# Mutating a minibinder against a phage terminase domain

The target was a phage terminase large subunit C-terminal domain-containing protein from Bacillota: MVYSLCKYAERQGRKDVHDPTAFVALAVDQNEKKIYIFDELYQKGLSNQKIYERLAEKGYEKSTIIADSAEPKSIDELKRLGLRRIRGCSKGRDSVMHGIQFIQNYKIIIHPKCIHFIEEINNYVYAKDREGNTLNKPIDEFNHLMDAMRYAMEVFMEKRKARAVPSLY

The starting design was a 75-residue minibinder: MREIEIDKDGNVIREVESDEVVPLKPGEALDLETGEKKPIEELPENIKNAVRAPKLFRVIRQPPDSIGKYVIRLD

Folding the sequences together gives this model.
Amino acid sequence: MVYSLCKYAERQGRKDVHDPTAFVALAVDQNEKKIYIFDELYQKGLSNQKIYERLAEKGYEKSTIIADSAEPKSIDELKRLGLRRIRGCSKGRDSVMHGIQFIQNYKIIIHPKCIHFIEEINNYVYAKDREGNTLNKPIDEFNHLMDAMRYAMEVFMEKRKARAVPSLY
Amino acid sequence: MREIEIDKDGNVIREVESDEVVPLKPGEALDLETGEKKPIEELPENIKNAVRAPKLFRVIRQPPDSIGKYVIRLD
């Protein structure tokens, strides 16, 4: 099972205290192309200490957690507090749409208690220009838990690496 | 072929992927409260807008707290 944390506390002064912590717990069946959303944490105003306490209470302290790599100090602090397997998602390689397109191959099953995830996914649509044309990018709303899911799913997007064969011959 | 189950507010509850029990034509909806079939064009405007919305992700199931209103065959 893979868990994701999108801590949307940006380092923009007072704006950071108003962005929610968005955490999603998910399991992936790659053979059947299914994503199971089975838990969430969605709350504004959480300190890193409170985030740790909430995730530890849920039993995720030792779980793999993929976080927004734009928050390296938050990741380091959460690791020191006890989230020993927290790490940042991959930086700067792929567009948001590349991650979305990967997830679009999957069917999503959502536990009814994940009410914030349900709200986001039902409102998360392609953006439109002023003339009503659909753009190849998502709207900039309803995206906190959607981003968290995308970060977690990067684990399953591993790129194939060419293998060096040092003594082939 | 796609069929979706949608609640009265336009939220997709689940997507039906196989040939299920309900025999619908493309562009046809079943009203789950009345048992009547009608074309998508006759549905409430909020439902038509939800069907037309360019959603990014496919939701298969949101059990069991959601109450479906329509099943709609999209293609």
């Amino acid at each position: 099972m893979v868990y994701s944390l999108c801590k949307y506390a940006e380092r923009q002064g007072r704006k950071d205290v108003h962005d929610p912590t968005a955490f999603v717990a998910l399991a992936v069946d790659q053979n059947e192309k299914k994503i199971y959303i089975f838990d969430e944490l969605y709350q504004k105003g959480l300190s890193n200490q409170k985030i740790y306490e909430r995730l530890a209470e849920k039993g995720y302290e030792k779980s793999t957690i993929i976080a927004d790599s734009a928050e390296p100090k938050s990741i380091d602090e959460l690791k020191r507090l006890g989230l020993r397997r927290i790490r940042g998602c991959s930086k700067g390689r792929d567009s948001v749409m590349h991650g979305i397109q990967f997830i679009q191959n999957y069917k999503i099953i959502i536990h009814p208690k994940c009410i914030h995830f349900i709200e986001e996914i039902n409102n998360y649509v392609y953006a439109k220009d002023r003339e009503g044309n659909t753009l190849n990018k998502p709207i900039d709303e309803f995206n906190h838990l959607m981003d968290a899911m995308r970060y977690a799913m990067e684990v399953f997007m591993e790129k194939r690496k060419a293998r060096a064969v040092p003594s082939l011959y | 072929m796609r069929e979706i189950e949608i609640d009265k507010d336009g939220n997709v509850i689940r997507e039906v992927e196989s040939d299920e029990v309900v025999p619908l034509k493309p562009g046809e909806a079943l009203d789950l409260e009345t048992g009547e079939k009608k074309p998508i064009e006759e549905l409430p405007e909020n439902i038509k807008n939800a069907v037309r919305a360019p959603k990014l992700f496919r939701v298969i199931r949101q059990p069991p707290d959601s109450i479906g209103k329509y099943v709609i065959r999209l293609d």

The site on the target comprised a strand (K107 to I110), helical residues (I100, I103, Q104, N105, I118, I121, N122, M146 and M149) and loop residues (Y106 and Y124 to Y126). Residues numbered 100 or above belong to the target, and all mutations were made in the binder.

All structures and binding outcomes here were computed, and none was measured. Each mutant was built on and compared with the best design so far, called the reference. The first reference was the starting design, which could not be placed reliably on the target.

## 1. L56T, R58V

The pair L56T and R58V was worth a look, because it was predicted to impair binding. It put small, branched side chains in place of a leucine in the binder's first helix and a nearby loop arginine. Neither design had a dependable pose, so contacts could not explain the result.

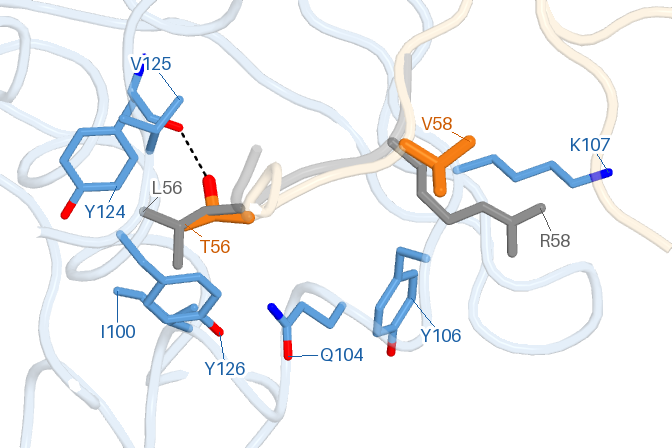
L56T and R58V, with old side chains in gray, new ones in orange, and target residues including Q104, K107 and Y126 in blue. Here and below, any dashes link polar atoms that lie close in one sampled model; the text follows the consensus of the predictions, so the two can differ.

## 2. A53Y, F57M

Introduced together, A53Y and F57M were a setback for predicted binding. Helix position 53 gained a bulky ring, while loop position 57 traded its ring for a flexible chain. The binder's placement stayed uncertain, and the two effects could not be separated.

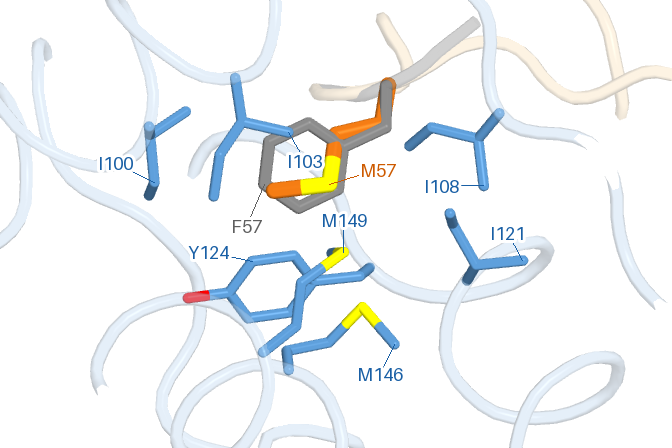
F57M with target residues including I100, I103, Y124 and M146.

## 3. F57L

The binder bearing F57L underperformed the reference in predicted binding. Leucine kept the position hydrophobic but was smaller and not aromatic. This suggested that the ring's size or shape mattered, although there was no reliable pose to confirm it.

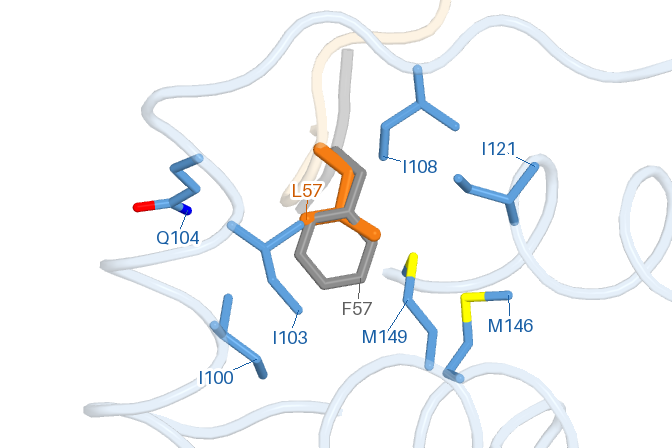
F57L with target residues including I103, I108, I121 and M149.

## 4. I67P

With I67P, the binder was predicted to hold the target more tightly. It now had a credible pose, yet the new loop proline made no consistent contact with the target. Proline restricts the backbone, so it may have helped indirectly by shaping the loop. This mutant became the reference.

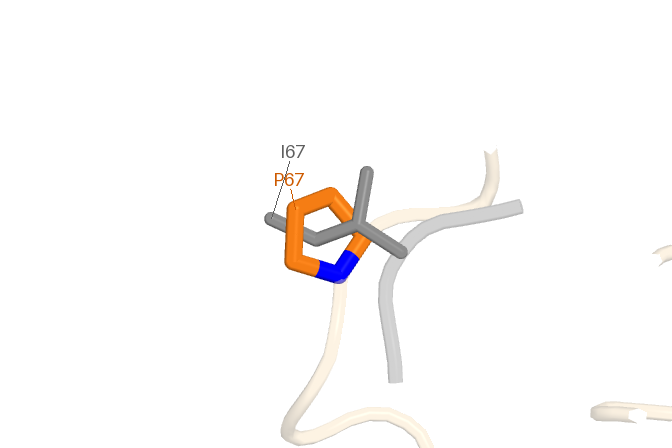
I67P, with no target residue near enough to be drawn.

## 5. V12L

What V12L produced was weaker predicted binding. In the reference, this loop valine only grazed target N122, and with leucine the binder could no longer be placed reliably. The longer side chain may have fitted poorly, but so light a contact explained little.

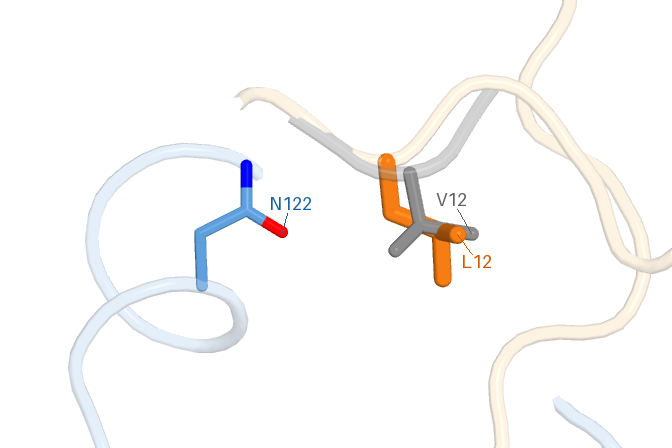
V12L beside target N122.

## 6. L56Y, I60L, Q62T, P63E

The set L56Y, I60L, Q62T and P63E deserved a look, because it severely impaired predicted binding. L56 had rested against target I100, Y124 to Y126 and P138, with its backbone hydrogen-bonded to Q104 and Y124. In the following loop, I60 had lain against K107 and paired backbones with I108, Q62 had brushed I110 and I118, and P63 had met P112.

The mutant had no dependable pose. Tyrosine may have been too bulky at 56, but any of the mutations could have contributed.

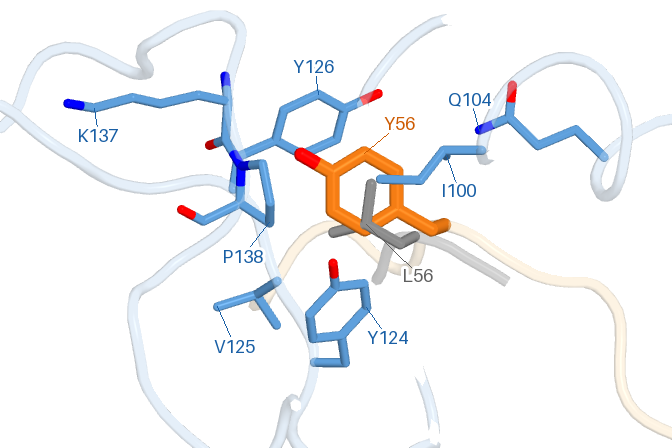
L56Y with target residues including I100, Y124, Y126 and P138.

## 7. K55M

Introduced into this binder, K55M was a major setback for predicted binding. The helical lysine had only skimmed target N122 and Y124 to Y126, yet with methionine the pose became uncertain. The mutation removed a charge while keeping a long, flexible side chain. The faint contacts did not account for so large a loss.

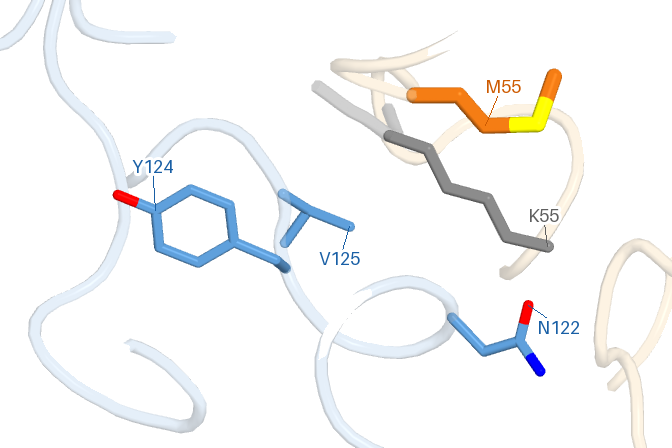
K55M near target N122, Y124 and V125.

## 8. R58L, I60Y

The binder bearing R58L and I60Y fell far short of the reference in predicted binding. R58 had lightly touched target Y106 and I108, while I60 had leaned on K107 and hydrogen-bonded to the backbone of I108. No reliable pose remained. Isoleucine favors an extended backbone and may have suited this pairing with the target strand, though its replacement was not tested alone.

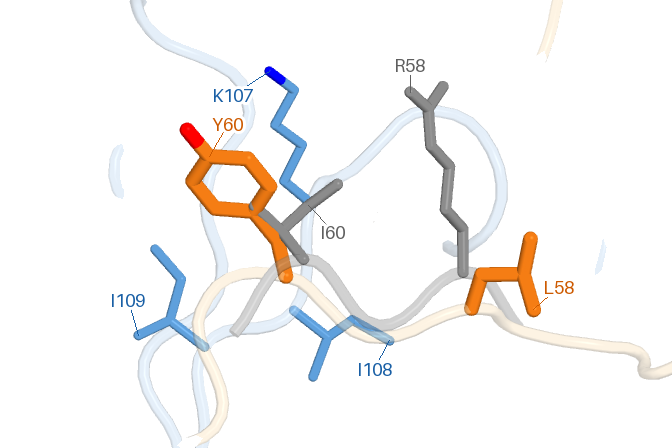
I60Y and R58L beside target K107, I108 and I109.

## 9. L56A, R58E, R61L, Q62L

With L56A, R58E, R61L and Q62L, the binder was expected to hold the target far more loosely. Alanine removed most of the side chain that had reached target I100, Y124 to Y126 and P138. R61 had rested on I109, whereas R58 and Q62 had made only glancing contacts. The pose became uncertain, perhaps through lost packing, the shift toward negative charge, or both.

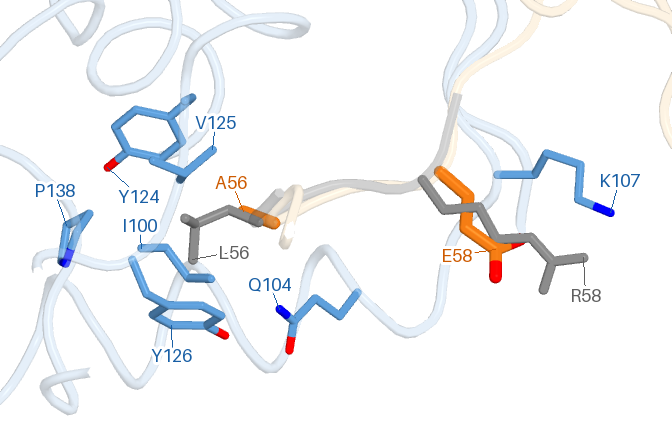
L56A and R58E with target residues including I100, K107 and Y126.

## 10. P54I, P63V

What P54I and P63V produced was weaker modelled binding. P54, in the helix, had sat against target V125 and Y126 and shared a backbone hydrogen bond with Y126, while P63 had sat against P112. The mutant could not be placed with confidence. Both replacements were nonpolar, so altered shape or backbone freedom was a plausible cause.

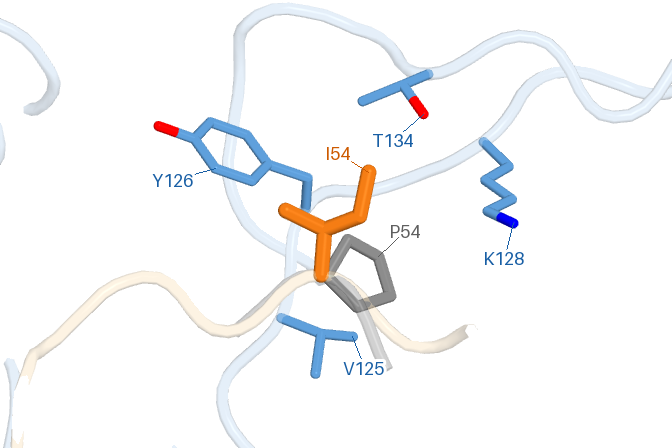
P54I near target V125, Y126, K128 and T134.

## 11. E42D, P54A, K55I, R61F

The set E42D, P54A, K55I and R61F merited a look, because it improved predicted binding. A54 gave up the proline's contacts with target V125 and Y126, but I55 settled against Y126, which lysine had only brushed. Position 61 moved from target I109 to I118, and loop position 42 made no lasting contact before or after.

Elsewhere, binder E15 gained a salt bridge to K107, A53 came to rest on N122, and R58 hydrogen-bonded to the backbone of N105. L56 lost its contacts with I100 and P138 and its backbone bond to Y124. The interface had rearranged, and this comparison could credit no single mutation. All four were carried forward in the new reference.

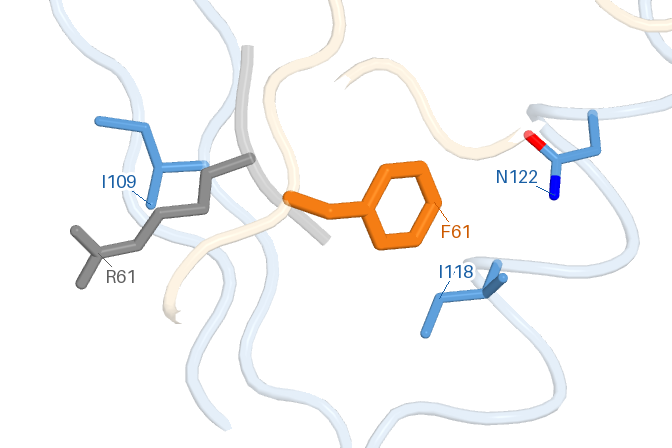
R61F with target I109, I118 and N122.

## 12. L56H, R58Y

Introduced together, L56H and R58Y were a large setback for computed binding. L56 had lain along target Y124 to Y126. R58 had hydrogen-bonded to the backbones of N105 and I108 and rested against K107, despite their like charges. The mutant lacked a trustworthy pose. Histidine is more polar than leucine, and tyrosine cannot reproduce arginine's hydrogen-bonding tip, so either could have been responsible.

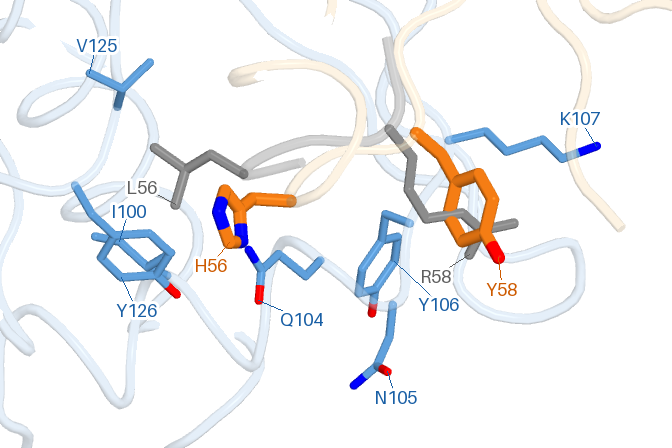
R58Y and L56H with target residues including N105, K107, V125 and Y126.

## 13. R52L, R58G, Q62Y, K69R

The binder bearing R52L, R58G, Q62Y and K69R greatly underperformed the reference in predicted binding. R52, in the helix, had grazed target V125, Q62 had lain on I109, and strand residue K69 had made no stable contact. Glycine removed the side chain that had reached N105 and K107 and probably loosened the loop. That could explain why the pose became uncertain, but R58G was not isolated.

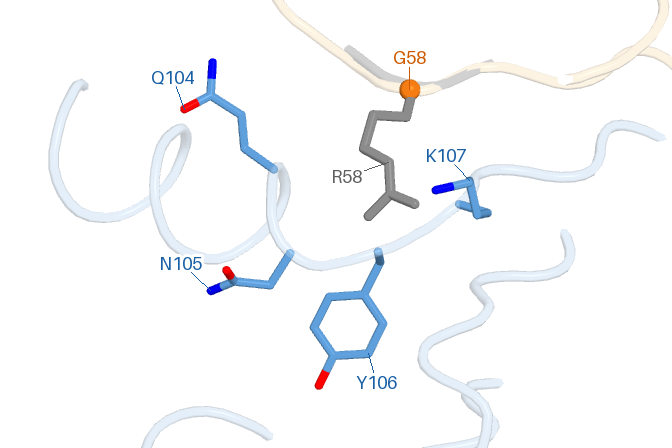
R58G beside target Q104, N105, Y106 and K107.

## 14. A53M

With A53M, the binder was predicted to hold the target much more loosely. The helical alanine had been tucked against target N122, and methionine left no reliable pose. There was probably room for little more than a methyl group, a reading consistent with the earlier loss for the mutant containing A53Y.

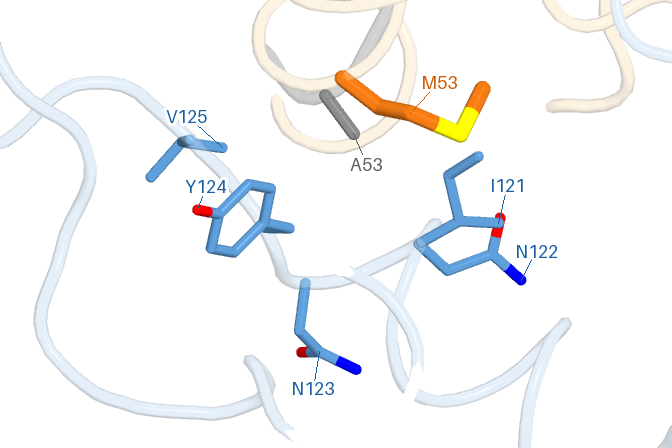
A53M beside target residues I121 to V125.

## 15. E15Q, Q62V

What E15Q and Q62V produced was much weaker predicted binding. Neutralizing E15, in the binder's second strand, reduced its salt bridge with target K107 to a faint touch. V62 only skimmed I109, I110 and P112, where glutamine had packed against I109.

Binder I60 gained a backbone bond to I110, F61 gained contact with the same residue, and R58 no longer had its charge near K107, but F57 lost contact with M146. The lost salt bridge and packing apparently outweighed the gains, though the mutations' shares were unknown.

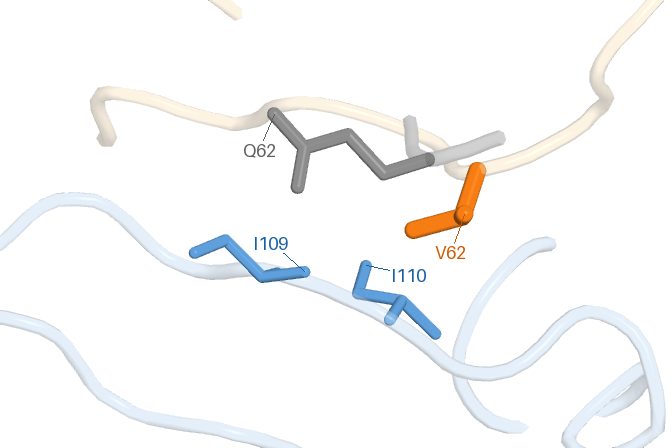
Q62V beside target I109 and I110.

## 16. E3Y, F61R

The pair E3Y and F61R was worth a look, because it greatly improved predicted binding. Position 3, in the binder's first strand, made no steady contact in either form. The restored R61 lay against target I118 as phenylalanine had, and binder I60 gained packing against K107.

Arginine can cover a nonpolar residue with its stem while leaving its charge in water, which may have suited this spot. Still, the contacts changed too little to explain so large a gain, and an indirect effect of E3Y remained possible. Both mutations entered the reference.

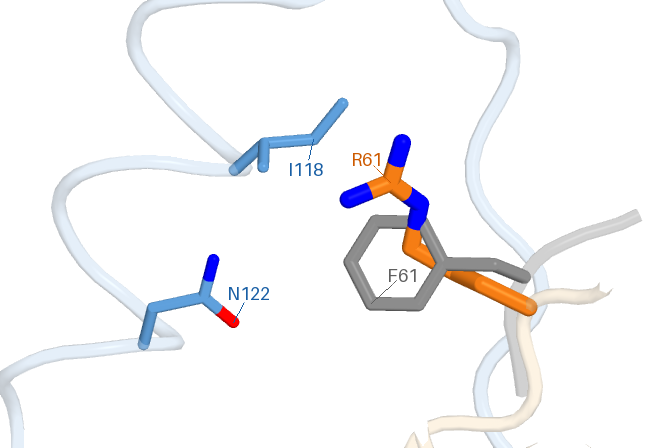
F61R with target I118 and N122.

## 17. I55K

Introduced into this binder, I55K was a severe setback for predicted binding. Isoleucine had pressed against target Y126, whereas the original lysine, now restored, only grazed Q104 and Y126. This single reversal showed that I55 mattered in this reference. Because K55M had also fared badly in an earlier background, the advantage probably lay in isoleucine's compact, branched shape and not in hydrophobicity alone.

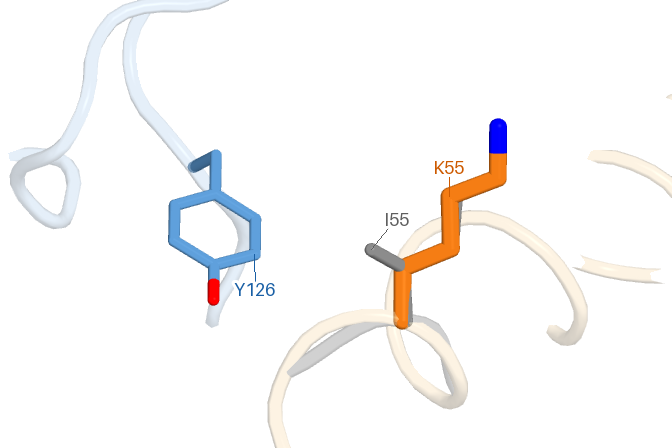
I55K beside target Y126.

## The resulting design and the target's preferences

The best design overall was mutant 16, which had a confidently modelled interface and far better predicted binding than the start. It carried E3Y, E42D, P54A, K55I and I67P, with position 61 back at arginine.

Its sequence was: MRYIEIDKDGNVIREVESDEVVPLKPGEALDLETGEKKPIEDLPENIKNAVRAAILFRVIRQPPDSPGKYVIRLD

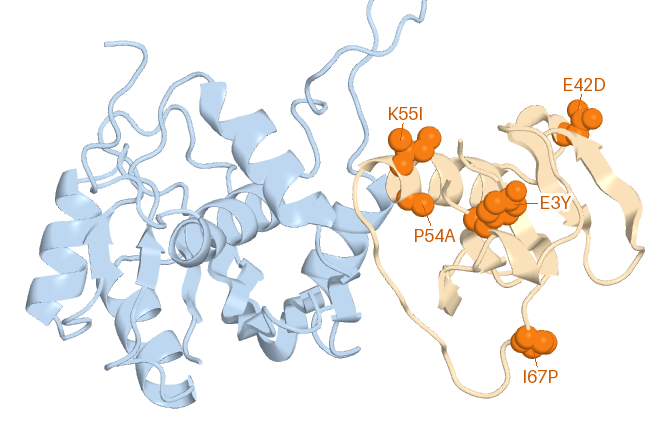
The whole final complex, with the target in pale blue, the binder in pale orange, and side chains that differ from the start as orange spheres.

The predictions favored an interface carried by binder residues 53 to 61. At its center, the aromatic F57 sat among target I100, I103, Q104, I108, I121, Y124, M146 and M149, a largely hydrophobic pocket. In the preceding helix, they favored a small alanine at 53 against N122, a branched isoleucine at 55 against Y126, and leucine at 56 along Y124 to Y126.

After F57, the favored loop hydrogen-bonded to the backbone of target I108 through R58 and I60, both of which also lay against K107. Arginine at 58 reached the backbone of N105, valine at 59 covered I121, and arginine at 61 covered I118. Proline at 67 helped without steady contact, and an acidic residue at 15 appeared worth keeping. The preferences at 15, 56, 58, 60 and 61 rested on combined mutations, and 59 was never varied.

The predictions argued against bulk at 53, lysine or methionine at 55, loss of the ring at 57 and leucine at 12. Every mutant that replaced L56, R58 or I60 also fared worse, so the predictions favored leaving those residues in place.